# Designing a minibinder against ribulose-phosphate 3-epimerase

The target was ribulose-phosphate 3-epimerase from the Parcubacteria group, or possibly one domain of it. Its site spanned helices and neighbouring strands and loops, mixing hydrophobic and charged side chains.

Target sequence: MIPIVPAIIPKTADEVRVFALGLSFSPELHLDVVDGQYVPYVSWPYEPAGSPREIKKYTDAYTLEVDLMVKDPLTAADSWLAAGADMLVFHTDTIGVEAFARFADAAKISIGIAADNDTPLQTLIPYLEVADYVQLMGIAKVGRQGQPFDERVIERIKELKQSFPNMPITIDGSVNVDTIKRLAEAGADRFICGSAIVAAVDPRATHAALSALIN

Starting minibinder, 70 residues: MRRREGKKRRFWENETDEERDARLVNLIKANAEEIEEEARKGKSGEVVVMAAGLLRGVIDLLEEEMEARL

Predicted complex (target, then binder):
């Protein structure tokens, strides 16, 4: 079964509790954390200020992936590890290859690397040599909502599958009923799906419908 | 995936029925504990909203289990 992972950008710690209960049809949860410095949007635990530990008792029930859209990802990574994160995604624009490699080589959990579609695959290659998986974006700009599907990702998936056939590929951004089949056919291995599931009238039924298109 | 000493998880693993049931029970317990704590603080309106949400979550899980049997 190709996973379709519900994604939230938390406004508060209590919102995470509510979504964790309501998204229990998925064994995985993707949490977008945004500090307002790397991208112009901000989430809990930066605003309102809080601690990742506040949600541990709810997210321990999941395989928790945290997408670190933050200016200081190493400090954030330490905090989320302590809170029980099972997967961490770094962005090429926030961390250099050498620092990423040191962290990923020492890590006891899965470490992913994300790049936007303007980042040449040549730039991504040194990160891919130490990463456990890669995240490609179905939208042009990280951290903005409501963007149209960026068609460039289709060819990037195919090129990665040719060059790195054993590298798992996660897709985040504009994953919905109109895009998911094309992304899966190109070779995507895992999907992050935000508002299409989380803001749906019936998230469980929407998740099942998306899954039926690719599984 | 690279092998390391420690607890690196395999992503893409399917959960078993037993793992799913344990996960769901733990979620329900965590929410019930929060509702009890808010009730001890005297936040009756918030407690009602939280309890209704938990009940809806439990109902959804029971309906899924019933559909799986048909």
């Amino acid at each position: 079964m190709i996973p379709i992972v519900p994604a939230i950008i938390p406004k508060t710690a209590d919102e995470v509790r509510v979504f964790a209960l309501g998204l229990s049809f998925s064994p995985e949860l993707h949490l977008d954390v945004v500090d307002g410095q790397y991208v112009p949007y901000v989430s809990w635990p930066y605003e309102p200020a809080g601690s990742p530990r506040e949600i541990k008792k709810y997210t321990d029930a999941y395989t928790l992936e945290v997408d670190l859209m933050v200016k200081d990802p190493l400090t954030a990574a330490d905090s989320w590890l302590a809170a029980g994160a099972d997967m961490l995604v770094f962005h090429t624009d926030t961390i250099g290859v050498e620092a990423f490699a040191r962290f990923a080589d020492a890590a006891k959990i899965s470490i992913g690397i994300a790049a936007d579609n303007d980042t040449p695959l040549q730039t991504l290659i040194p990160y891919l040599e130490v990463a456990d998986y890669v995240q490609l974006m179905g939208i042009a700009k990280v951290g903005r909502q409501g963007q149209p599907f960026d068609e460039r990702v289709i060819e990037r998936i195919k090129e990665l599958k040719q060059s790195f056939p054993n590298m798992p590929i996660t897709i985040d951004g504009s994953v919905n009923v109109d895009t998911i089949k094309r992304l899966a056919e190109a070779g995507a291995d895992r999907f992050i799906c935000g508002s299409a599931i989380v803001a749906a009238v019936d998230p469980r039924a929407t998740h099942a419908a998306l899954s039926a298109l690719i599984n | 995936m690279r092998r390391r000493e420690g607890k690196k998880r395999r992503f893409w693993e399917n959960e078993t029925d037993e793992e799913r049931d344990a996960r769901l029970v733990n979620l329900i317990k965590a929410n019930a504990e929060e509702i009890e704590e808010e009730a001890r603080k005297g936040k009756s309106g918030e407690v009602v909203v939280m309890a209704a949400g938990l009940l809806r979550g439990v109902i959804d899980l029971l309906e899924e289990e019933m559909e799986a049997r048909l």

Nothing here was measured; all structures and outcomes were computed. The starting design had no reliably predicted position on the target.

## The binder's leading loop and helical face

Trial 1: with p.Lys7Thr + p.Arg9His + p.Leu61Lys, the binder was predicted to bind much as before. Its His9 rested against target Met87 and made a backbone hydrogen bond to Ser110, while Thr7 only grazed the surface and Lys61 found no lasting partner. The changes were dropped.

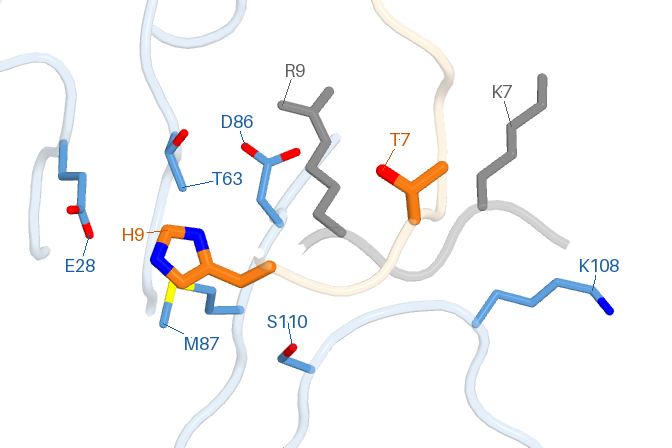
Changes p.Lys7Thr + p.Arg9His, with old side chains gray, new ones orange, and target residues, including Met87 and Ser110, blue. Each close-up shows one of several predicted models, with close polar atoms joined by dashes; the text goes by what most predictions agree on, which may be fewer bonds.

Trial 2: as a result of p.Asn31Glu, predicted affinity was gained. Glu31, in the binder's first helix, formed a salt bridge with target Arg17, lay against Leu21 and hydrogen-bonded to Tyr58. Longer than asparagine and negatively charged, glutamate probably anchored the helix by reaching the arginine. The change was kept.

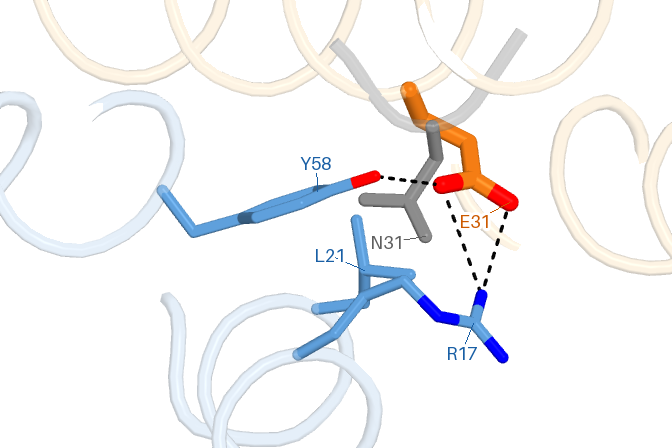
Change p.Asn31Glu with target Arg17, Leu21 and Tyr58.

Trial 3: when p.Glu31Val + p.Leu61Trp was introduced into the best design so far, predicted binding weakened, and the pair was discarded. The binder's placement became uncertain. Valine could not reproduce the polar bonds of Glu31, although the bulky tryptophan near target Ser24 and Arg204 may also have contributed.

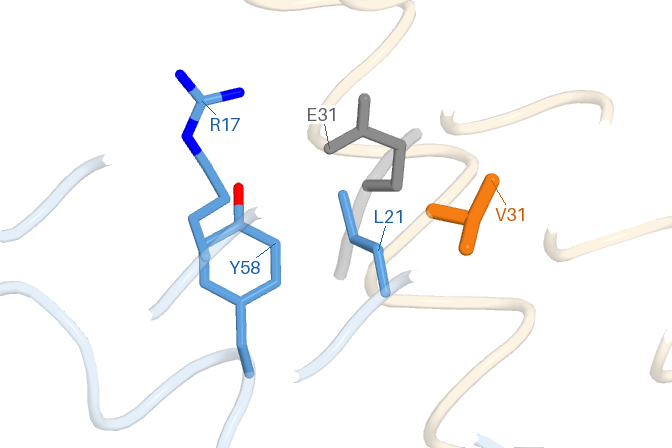
Change p.Glu31Val with target Arg17, Leu21 and Tyr58.

Trial 4: with p.Arg23Leu, the binder was expected to bind far less avidly. Arg23, in the first helix, had hydrogen-bonded to the backbone of target Ser24 and Ser26 and leaned on Pro27 and Ala61. A leucine side chain cannot donate hydrogen bonds, which may explain why no dependable arrangement emerged. Arginine stayed.

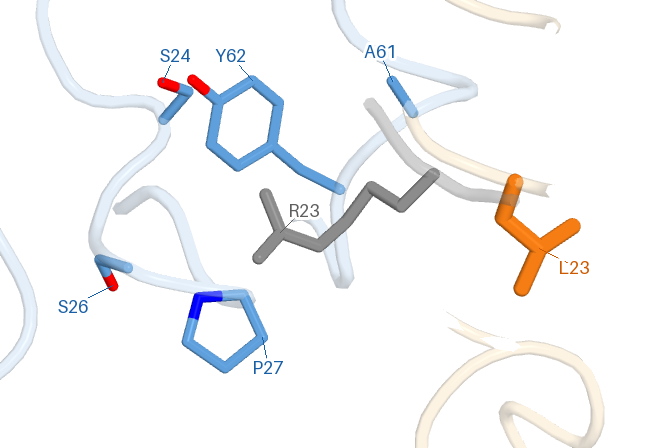
Change p.Arg23Leu with target Ser24, Ser26, Pro27 and Ala61.

Trial 5: as a result of p.Phe11Glu + p.Arg23Asp + p.Glu31Arg, much predicted affinity was lost, along with any clear placement. The set removed a loop aromatic ring from target Met87, Tyr133, Pro168 and Arg190, took away the donor at binder position 23, and put a positive charge where Glu31 had paired with target Arg17. Any of these could have hurt, and none was kept.

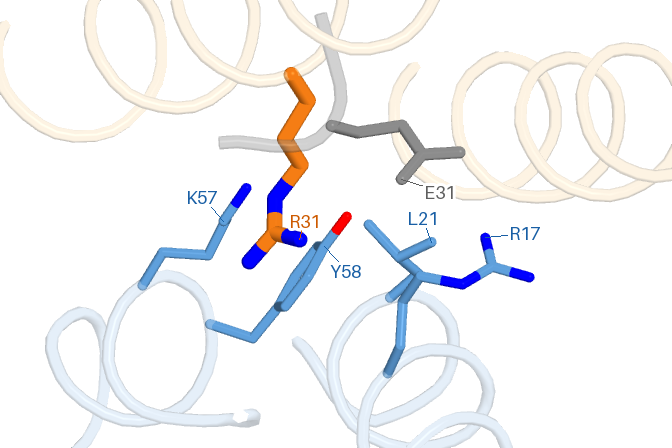
Change p.Glu31Arg with target Arg17, Leu21, Lys57 and Tyr58.

## The second helix and outlying positions

Trial 6: when p.Glu5Ser + p.Lys7Arg + p.Leu61Asp was introduced, modelled binding improved, and all three were carried forward. In the second helix, Leu61 had merely brushed target Ser24 and Arg204; Asp61 hydrogen-bonded to the former and formed a salt bridge with the latter. Binder position 5 remained free, and position 7 lost its salt bridge to target Asp132. The binder also shifted, pairing its Glu34 with target Arg17. Aspartate seemed the likeliest contributor, but was never tested alone.

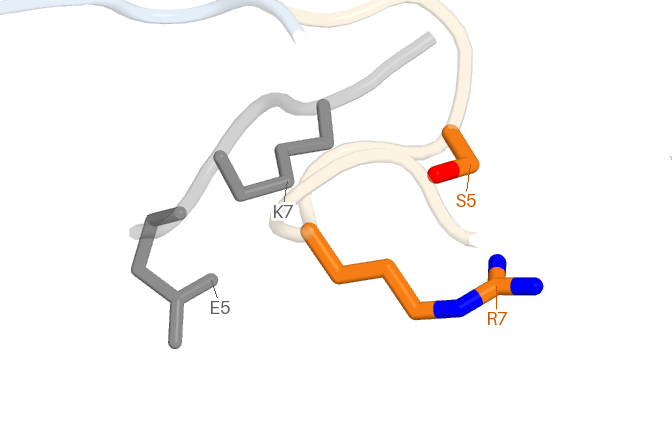
Changes p.Glu5Ser + p.Lys7Arg, with no target residue close enough to draw.

Trial 7: with p.Asp21Ala, the binder was predicted to bind less avidly, so aspartate remained. Neither residue held a steady contact, yet salt bridges from binder Glu34 to target Arg17 and from binder Glu65 to target Arg204 disappeared. The effect was presumably indirect, perhaps through the seating of the first helix.

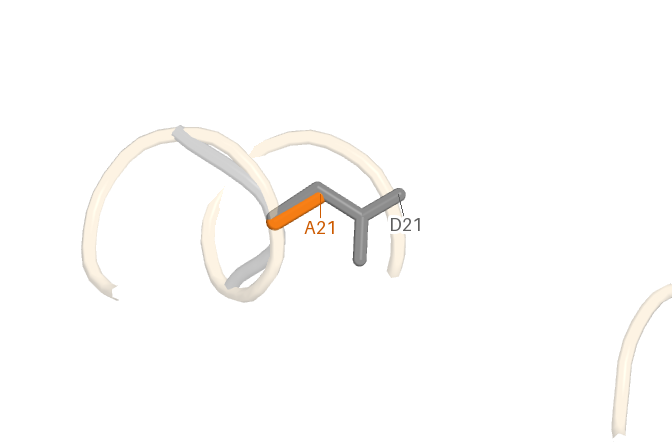
Change p.Asp21Ala, with no target residue close enough to draw.

Trial 8: as a result of p.Ala51Ser, computed affinity rose greatly, and the change was adopted. Alanine in the second helix had scarcely reached target Arg17, whereas serine hydrogen-bonded to it, suggesting that a small hydroxyl group suited this spot. Meanwhile, binder Glu34 let go of Arg17, and binder Trp12 settled against target Asp189 and Arg190.

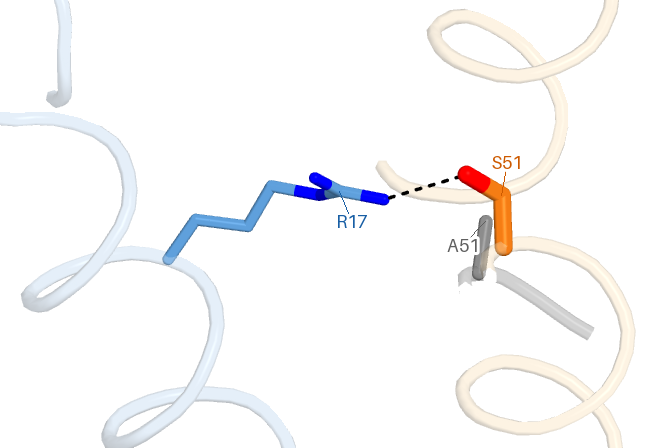
Change p.Ala51Ser with target Arg17.

## The binder's loops

Trial 9: when p.Trp12Val was introduced into the best design so far, predicted binding weakened sharply, and the change was rejected. Tryptophan had spread across target Pro3, Pro168, Asp189 and Arg190. With valine the binder could not be placed reliably, possibly because this design relied on that packing or on a loop shape that valine disfavored.

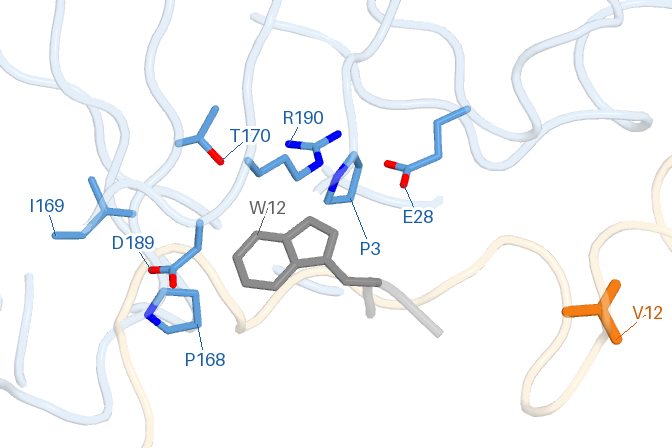
Change p.Trp12Val with target Pro3, Pro168, Asp189 and Arg190.

Trial 10: with p.Glu15Phe + p.Lys43Glu, the binder was expected to bind less avidly, and neither change was retained. Position 15 exchanged target Pro27 for Tyr62, while position 43 stayed out of contact. Binder Arg20 replaced Arg23 at the backbone of target Ser24 and Ser26, apparently in a less favorable arrangement.

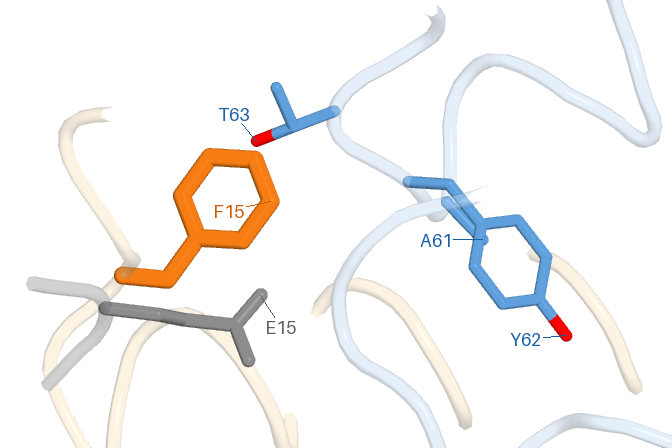
Change p.Glu15Phe with target Ala61, Tyr62 and Thr63.

## Where the helices met

Trial 11: as a result of p.Arg23Tyr + p.Ala30Trp + p.Glu34Phe, predicted affinity fell steeply, and the set was discarded. No trustworthy complex emerged. Binder Ala30 had fitted against target Lys57 and Tyr58, where tryptophan may have lacked room. The other aromatics replaced the backbone-binding Arg23 and the glutamate paired with target Lys57, so no single cause could be identified.

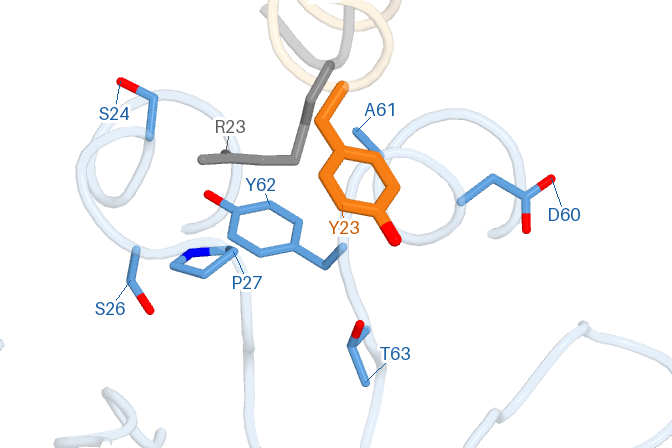
Change p.Arg23Tyr with target Ser24, Ser26, Pro27 and Ala61.

Trial 12: when p.Met50Phe + p.Glu65His was introduced, modelled binding improved, and both were kept. Met50 had lacked a stable partner, but Phe50 packed against target Val18. His65 gave up the salt bridge to target Arg204, while binder Ala30 gained a backbone hydrogen bond to target Tyr58. The new contacts plausibly outweighed the lost charge pair, although neither change was tried separately.

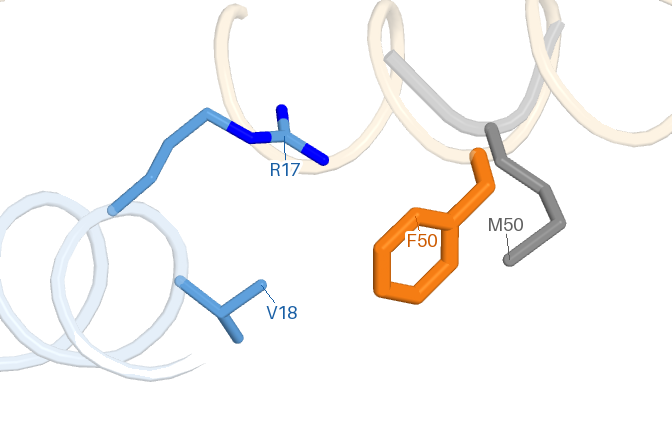
Change p.Met50Phe with target Arg17 and Val18.

## The leading loop beside the target's strands

Trial 13: with p.Lys8Arg, the binder was predicted to bind about as before, and lysine stayed. Lys8 had lain along target Ile109 and Ser110 and formed a salt bridge with Asp132. Arginine maintained none of these contacts, suggesting that they contributed little.

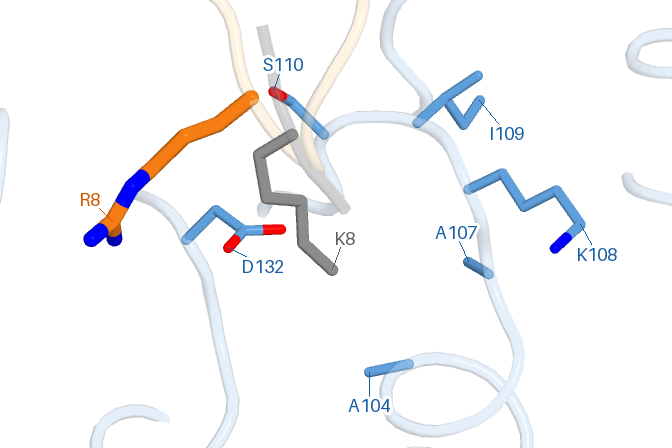
Change p.Lys8Arg with target Ile109, Ser110 and Asp132.

Trial 14: as a result of p.Trp12Pro + p.Lys29Leu, predicted affinity was essentially neither gained nor lost, and the pair was set aside. By then Trp12 only skimmed target Pro168. Proline instead met target Met87, the binder shifted, and its Arg7 paired with target Asp132; position 29 stayed free. Tryptophan's diminished role, or these compensating contacts, may explain the contrast with the earlier valine.

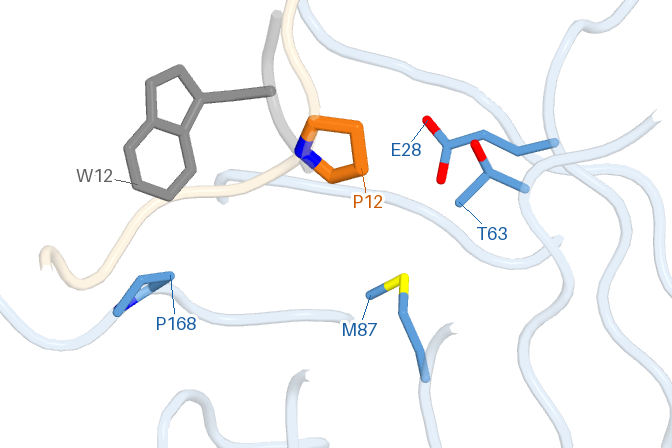
Change p.Trp12Pro with target Met87 and Pro168.

Trial 15: when p.Arg10Gly was introduced, computed binding was left essentially unchanged, and the change was not adopted. Neither residue engaged the target steadily. The binder shifted and its Arg7 formed a salt bridge with target Asp132, without evident benefit.

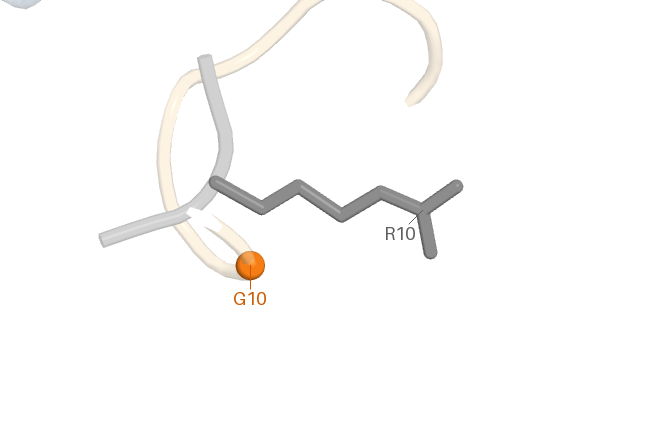
Change p.Arg10Gly, with no target residue close enough to draw.

## The whole interface

The best design overall came from trial 12 and carried p.Glu5Ser + p.Lys7Arg + p.Asn31Glu + p.Met50Phe + p.Ala51Ser + p.Leu61Asp + p.Glu65His. It had a confidently modelled interface and was predicted to bind far better than the start.

Final sequence: MRRRSGRKRRFWENETDEERDARLVNLIKAEAEEIEEEARKGKSGEVVVFSAGLLRGVIDDLEEHMEARL

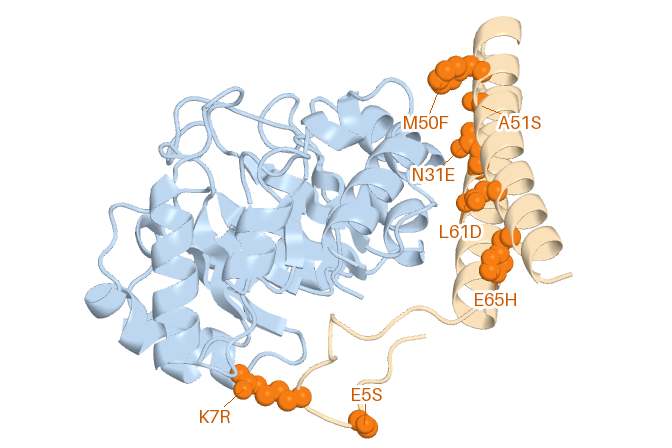
The final complex, with the target pale blue, the binder pale orange, and side chains differing from the start as orange spheres.

On the binder's first helix, the predictions favored Arg23 donating hydrogen bonds to the target backbone at Ser24 and Ser26, Glu31 facing target Arg17 and Tyr58, and a small Ala30 and acidic Glu34 beside target Lys57. Hydrophobic Leu27, Phe50, Leu54 and Val58 of the binder covered the patch around target Val18 and Leu21. On the second helix, the favored designs had Asp61 facing target Ser24 and Arg204, and a small polar Ser51, although its bond to target Arg17 was not among the final model's main contacts. In the leading loop, aromatic Phe11 covered target Met87 and Tyr133.

The predictions disfavored variants that replaced binder Arg23 or Glu31, crowded the first helix with aromatics, or combined Phe15 with Glu43. They also disfavored valine at position 12 and alanine at position 21, even though the latter position had no steady contact with the target.